Fitting a nanobody to a bacterial UDP-glucose 4-epimerase

The site on this bacterial UDP-glucose 4-epimerase poses a mixed chemical problem: phenylalanines and other oily side chains lie beside aspartates and exposed backbone. A binder has to cover the oily surface while leaving the polar groups with partners. Every structure and binding outcome here is predicted by computation, and none is measured.

Target sequence: MDKKRLSATVAAKKVIEQLRCAHGELIFHQSGGCCDGSMPMCFKKDDFIIGSRDVCLGEVHGCKFFMAPDQYSYYENMTICLDIVEGRGSSFSLEIPLGVRFMAVSSVTN

Starting nanobody: QVKLEESGGGLVQAGRSLRLSCAASEHLSGLFAMGWFRQAPGKERESVAVIFSRSGKASYADSVKGRFTISRDNAKKTLYLQMNSLKPEDTAVYYCAAQRYRYTNDLSWGQGTQVTVSS

Residues are numbered sequentially along each chain, not by an antibody scheme. Mutations are always in the binder, and each design is made from, and compared with, the best design so far.

1. The first design carries A33W in CDR1 and F52W in CDR2. A33 rests on target F92, and F52 lies against target F43, D47, F92 and L94. The predicted effect is strongly negative. No reliable complex emerges, perhaps because two tryptophans overfill the space around target F92.

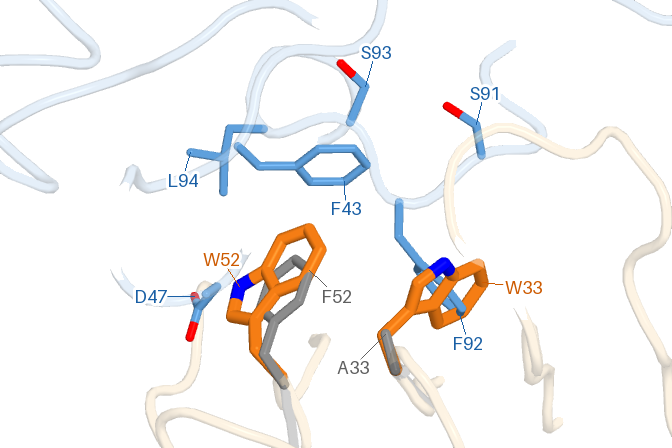
F52W and A33W, overlaid on the earlier pose near target F43, D47, F92 and L94, with old side chains gray, new ones orange and target residues blue. The close-ups each come from a single predicted structure, whose polar contacts are dashed; the description keeps to bonds found in a majority of the models.

2. F32M replaces a ring that touches target F43 and F48, while A33F enlarges the residue on target F92. This design is predicted to bind much more weakly. F33 reaches target F43 and F92, but M32 keeps only target F48. Binder F52, R102 and Y103 also lose contacts, suggesting that the repacking disturbs the other loops.

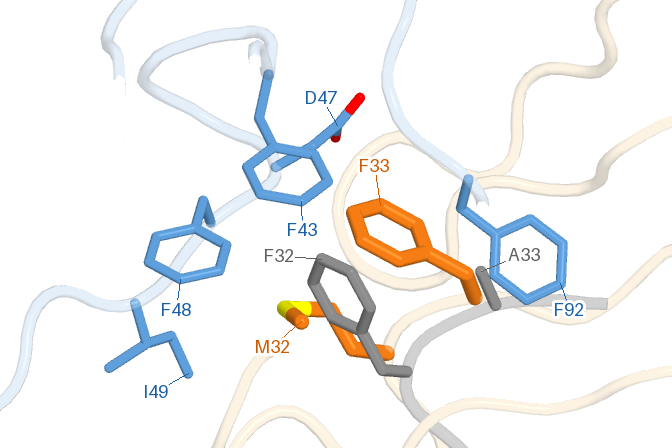
F32M and A33F beside target F43, F48 and F92.

3. G35T and D106T alter a glycine that grazes target F92 and an aspartate with no lasting target contact. The pair is predicted to be highly deleterious. The binder finds no dependable placement. The original contacts do not explain this, though either residue might support loop shape.

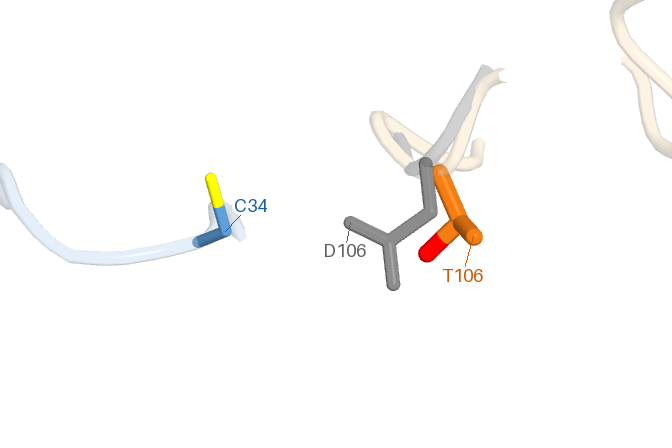
D106T, overlaid on the earlier pose near target C34.

4. S55N changes a serine that hydrogen bonds to target D47 through both backbone and side chain, and L107S shortens a leucine on target F92. A far weaker binder is expected. The pose becomes uncertain, and either altered hydrogen-bond geometry or lost hydrophobic cover could be responsible.

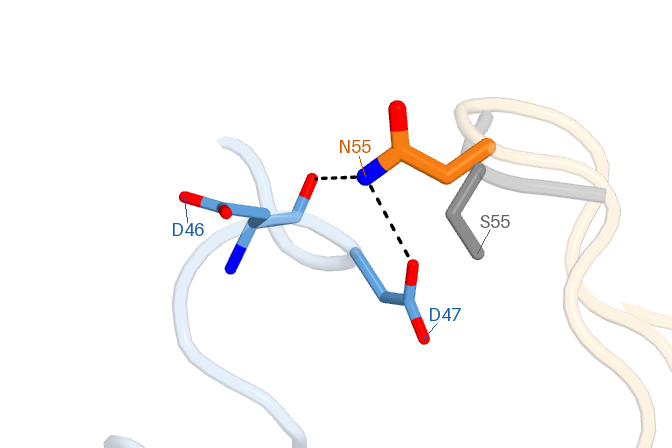
S55N beside target D46 and D47.

5. G35K accompanies R54K. G35 only brushes target F92, whereas R54 hydrogen bonds to the backbone of target D46 and lies along target D47 and I49. These mutations are predicted to impair binding severely. No convincing complex forms, possibly because a long, charged side chain cannot fit at position 35.

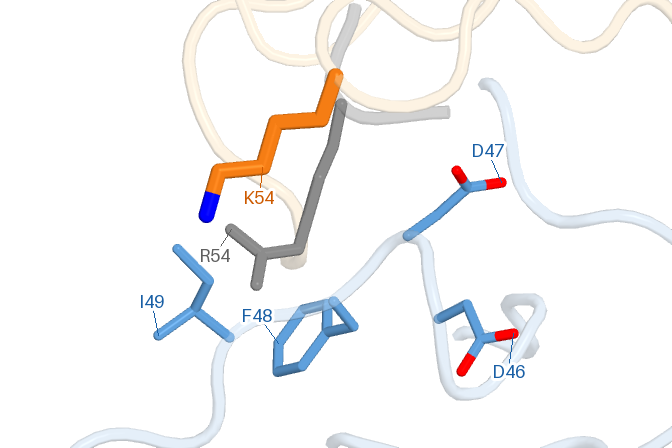
R54K, overlaid on the earlier pose near target D46, D47 and I49.

6. A98F and Q99Y put aromatic rings in CDR3, where A98 skims target F92 and Q99 packs against it. The change is predicted to be neutral. Y99 retains the contact, while F98 makes no consistent one, so the added bulk seems to cover little new surface. The starting nanobody remains the best design so far.

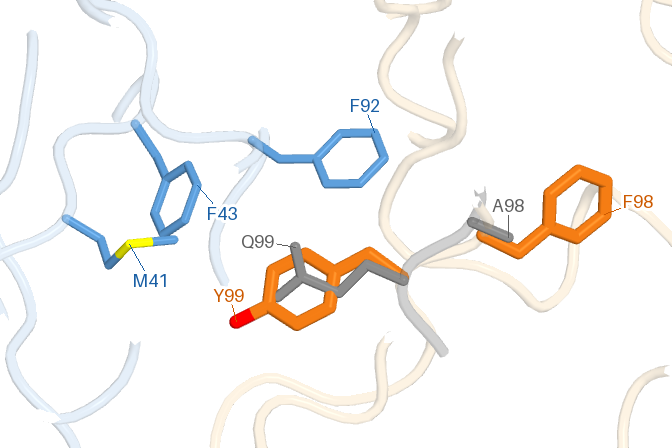
Q99Y and A98F near target M41, F43 and F92.

7. F52H and R54N change the ring between target F43 and L94 and the arginine along target D46, D47 and I49. Binding is predicted to be much weaker. Both new residues touch target D47, and H52 hydrogen bonds to the backbone of target F92. The hydrophobic contacts disappear, however, and one new polar bond probably cannot replace them.

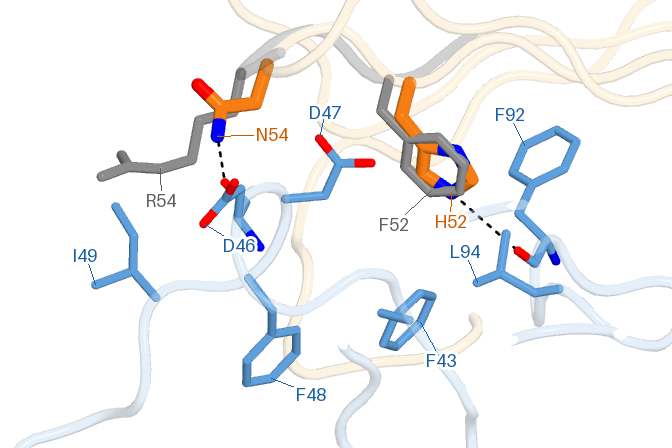
F52H and R54N among target F43, D47, I49, F92 and L94.

8. V50D places a charge where valine meets target F92, and R54Y replaces the hydrogen-bond donor to the backbone of target D46. The predicted effect is sharply negative. Y54 still lies on target D47 and I49 but loses that bond. D50 stays against target F92, where burying a carboxylate is probably costly.

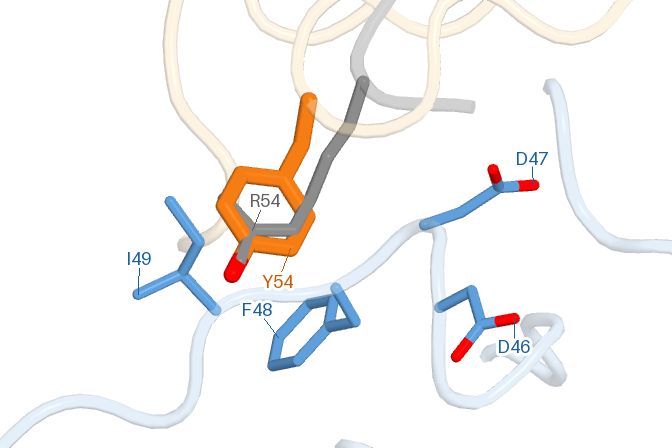
R54Y beside target D46, D47 and I49.

9. K57Q alters a lysine that just reaches target K44. R102L removes an arginine that packs on target F48 and I49, hydrogen bonds to the I49 backbone and forms a salt bridge with target D54. Predicted binding is essentially unchanged, and the pair is not kept. Q57 settles on target K44, L102 retains only target F48, and binder Y103 gains a bond to the backbone of target G51. The salt bridge may be dispensable, or these gains may offset its loss.

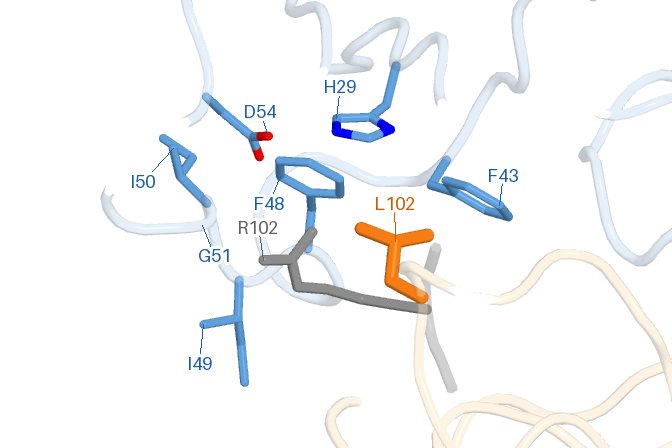
R102L near target F48, I49, G51 and D54.

10. F52G deletes the ring that contacts target F43, D47, F92 and L94, while A58L enlarges a residue at the fringe of target K44. The design is expected to be a much weaker binder. Its placement is unresolved, plausibly because glycine leaves a cavity, although the leucine may also contribute.

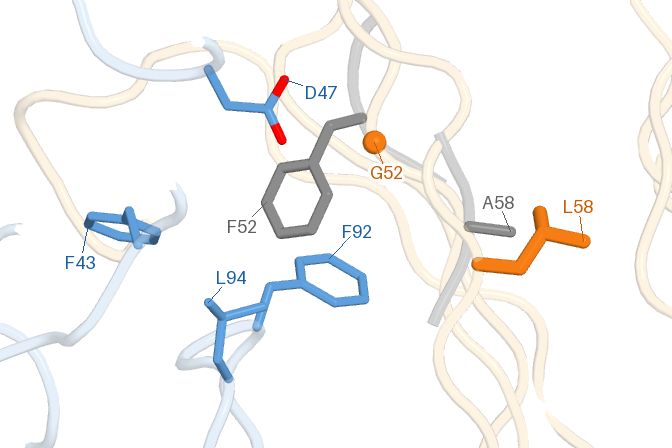
F52G and A58L, with target F43, D47, F92 and L94.

11. S55T adds a methyl group to the serine bonded to target D47, and R102Q neutralizes the arginine that meets target F48, I49 and D54. This pair is predicted to improve binding. T55 keeps both hydrogen bonds and adds packing on target D46 and D47. Q102 gives up the salt bridge but preserves the other contacts, while binder Y103 gains target F48 and bonds to the backbone of target I49 and G51. A closer fit in both loops is the likely reason, and both mutations are carried forward.

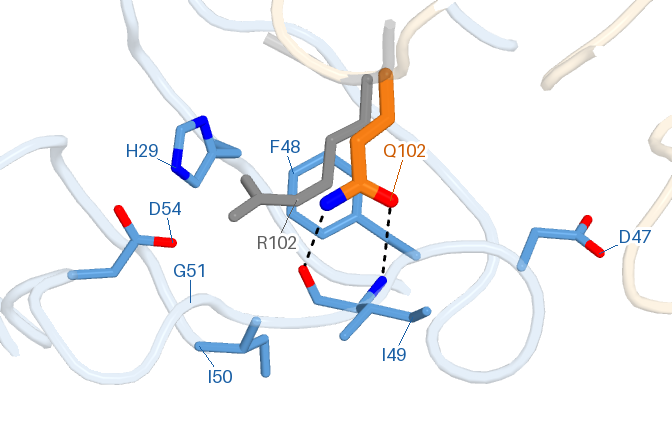
R102Q beside target F48, I49, G51 and D54.

12. Y103R and N105P both lie in CDR3. Y103 now packs on target H29 and F48 and hydrogen bonds to target S31, I49, G51 and D54, while N105 touches target M41. The design is predicted to bind more tightly. R103 keeps most of these contacts, dropping target G51 but forming a salt bridge with target D54. P105 stays on target M41 and may stiffen the loop. Either could outweigh binder F52 slipping off target F92, and this becomes the best design so far.

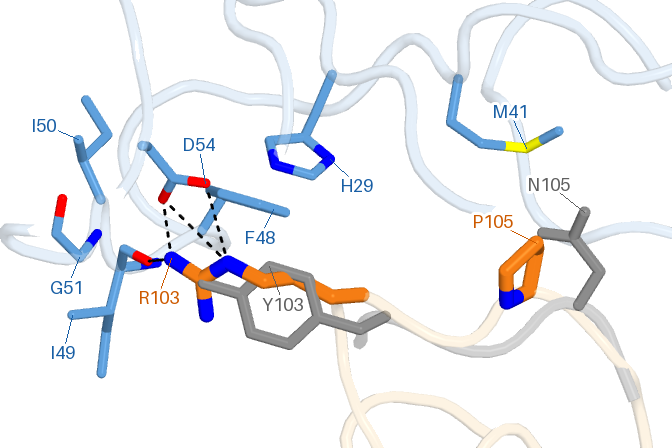
Y103R and N105P near target H29, M41, F48, I49 and D54.

13. F32Y adds a hydroxyl to the ring on target F43 and F48, and R54K shortens the residue along target D46, D47 and I49. The mutations are predicted to be strongly deleterious. Y32 bonds to the backbone of target D47 but leaves target F48. K54 keeps the bond to target D46 but leaves target I49. Even conservative changes appear able to uncover this hydrophobic pair.

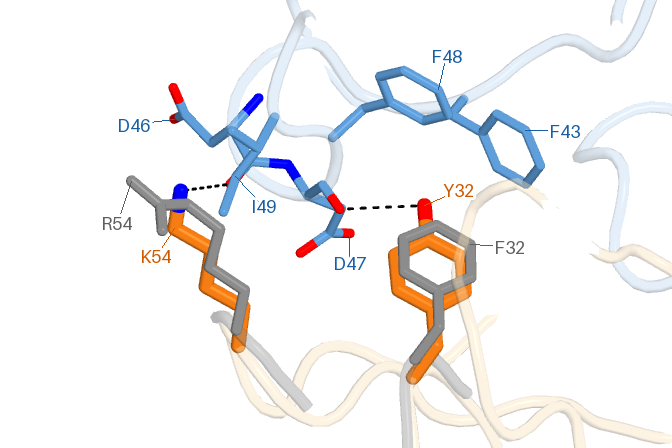
R54K and F32Y among target F43, D46, D47, F48 and I49.

14. R54L removes the donor to the backbone of target D46, and Q99D charges a residue resting on target F92. A large loss of binding is predicted. L54 retains its packing without the hydrogen bond, D99 remains against the ring, and binder R103 loses target H29, S31 and F48. An acid on the aromatic surface may be unsettling CDR3.

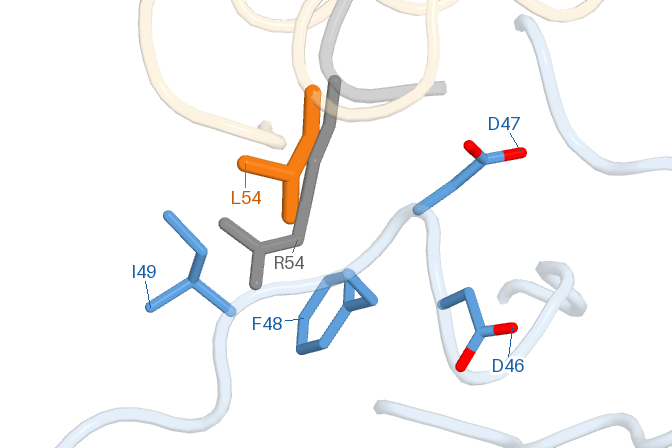
R54L beside target D46, D47 and I49.

15. V50F enlarges the valine on target F92, and F52E replaces the ring on target F43, D47 and L94. This design is predicted to bind far more weakly. F50 extends its reach to target S93, L94 and P97, but E52 keeps only target D47. Charge repulsion there and lost aromatic packing probably outweigh the extra contacts.

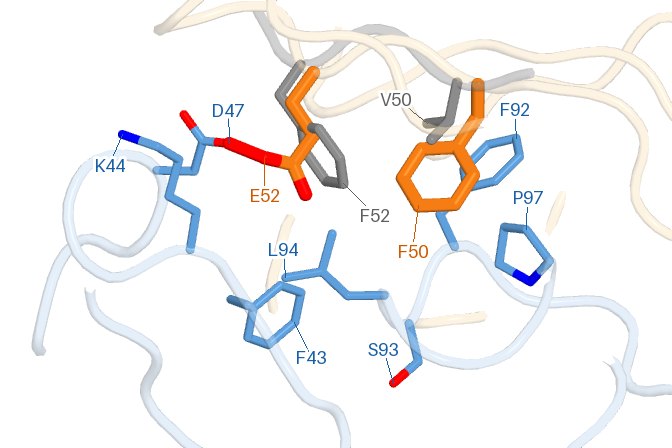
F52E and V50F near target F43, D47, F92, L94 and P97.

16. R103E reverses the charge paired with target D54, and P105D replaces the proline on target M41. The predicted effect is negative. D105 still touches target M41, but E103 retains only its backbone bond to target S31. Glutamate is presumably a poor match for a position facing an aspartate and a backbone carbonyl.

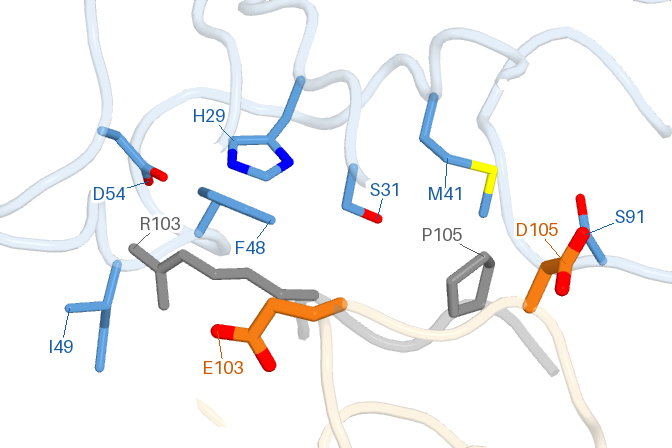
R103E and P105D near target S31, M41, I49 and D54.

17. M34L, at a residue in slight contact with target F92, is combined with R103E, at the partner of target D54. Again a weaker binder is expected. L34 remains peripheral, while E103 loses its side-chain contacts and approaches the like charge of target D70. Two similar outcomes sharing R103E point to the charge reversal as the likely cause.

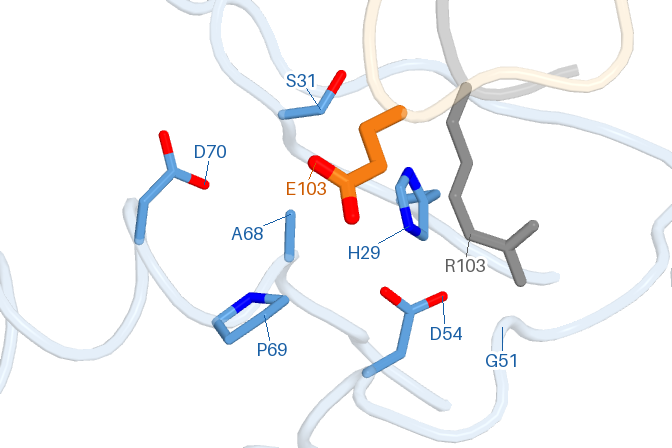
R103E near target H29, S31, D54 and D70.

18. R54G and T55A strip the side chains that hydrogen bond to target D46 and D47. The pair is predicted to impair binding. Both new residues merely graze target D47, while binder F52 regains target F92 and binder S59 bonds to target H23. The penalty is smaller than in the other designs that change R54, so their partner mutations or poorly fitting replacements probably add to the cost.

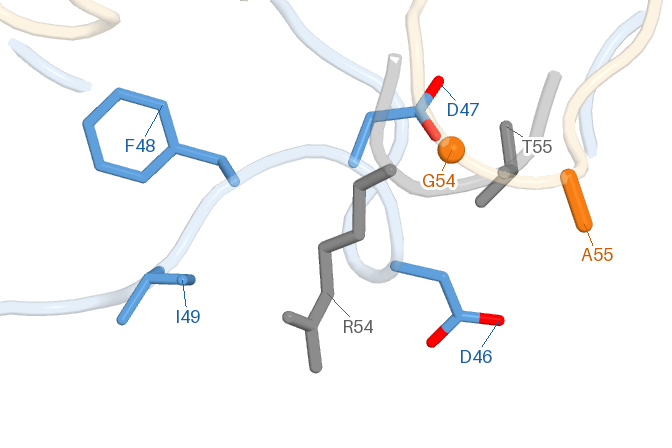
R54G and T55A beside target D46, D47 and I49.

19. F32E puts an acid in place of the ring on target F43 and F48, and R103L removes the arginine spanning target H29, F48, I49 and D54. The predicted effect is severely negative. No credible pose remains, perhaps because hydrophobic packing and a polar anchor are lost together.

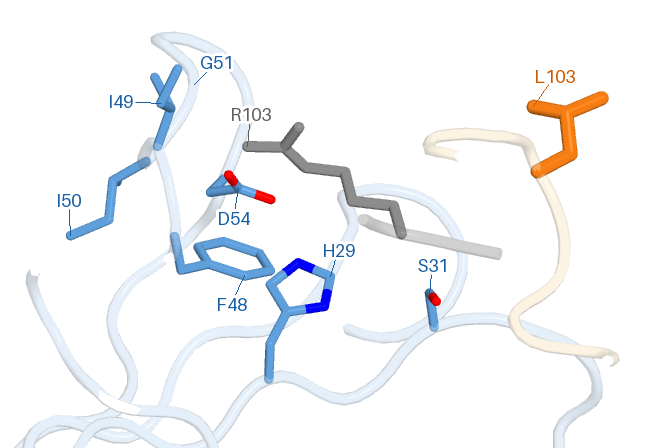
R103L, overlaid on the earlier pose near target H29, F48, I49 and D54.

The best design overall is design 12, which carries S55T, R102Q, Y103R and N105P. It is predicted to bind far more tightly than the starting nanobody, with a confidently modelled interface.

Final nanobody: QVKLEESGGGLVQAGRSLRLSCAASEHLSGLFAMGWFRQAPGKERESVAVIFSRTGKASYADSVKGRFTISRDNAKKTLYLQMNSLKPEDTAVYYCAAQRYQRTPDLSWGQGTQVTVSS

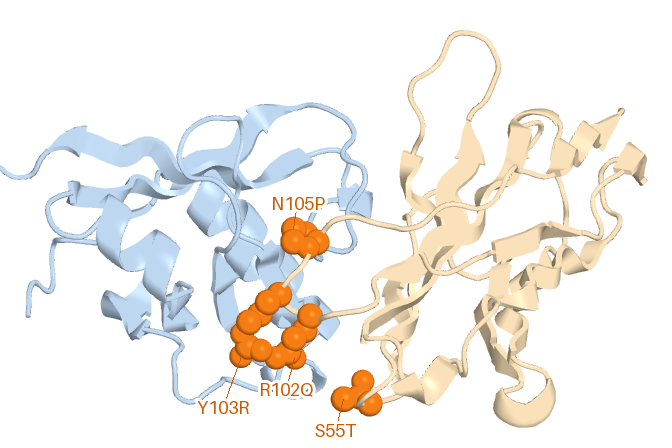
The whole final complex, with the target pale blue, the binder pale orange and the side chains that differ from the start as orange spheres.

Because the mutations come in pairs, the preferences of single positions remain inferences. The predictions favor phenylalanine at binder positions 32 and 52, which together cover target F43, F48 and L94. Around target F92 they favor the existing uncharged side chains: small A33 and V50, with F37, Q99 and L107 alongside. The framework extends the interface, with W109 on target S90, S47 on target I96 and P97, and E46 paired with target R88.

Along the polar edge, the predictions favor side chains that both pack and donate hydrogen bonds: R54 and T55 at target D46 and D47, and Q102 at target I49. They place a positive charge at position 103, facing target D54, and proline at 105 against target M41. They disfavor bulk at positions 33 and 35, acids against the target's aromatic rings or aspartates, and giving up hydrophobic packing to gain a lone hydrogen bond.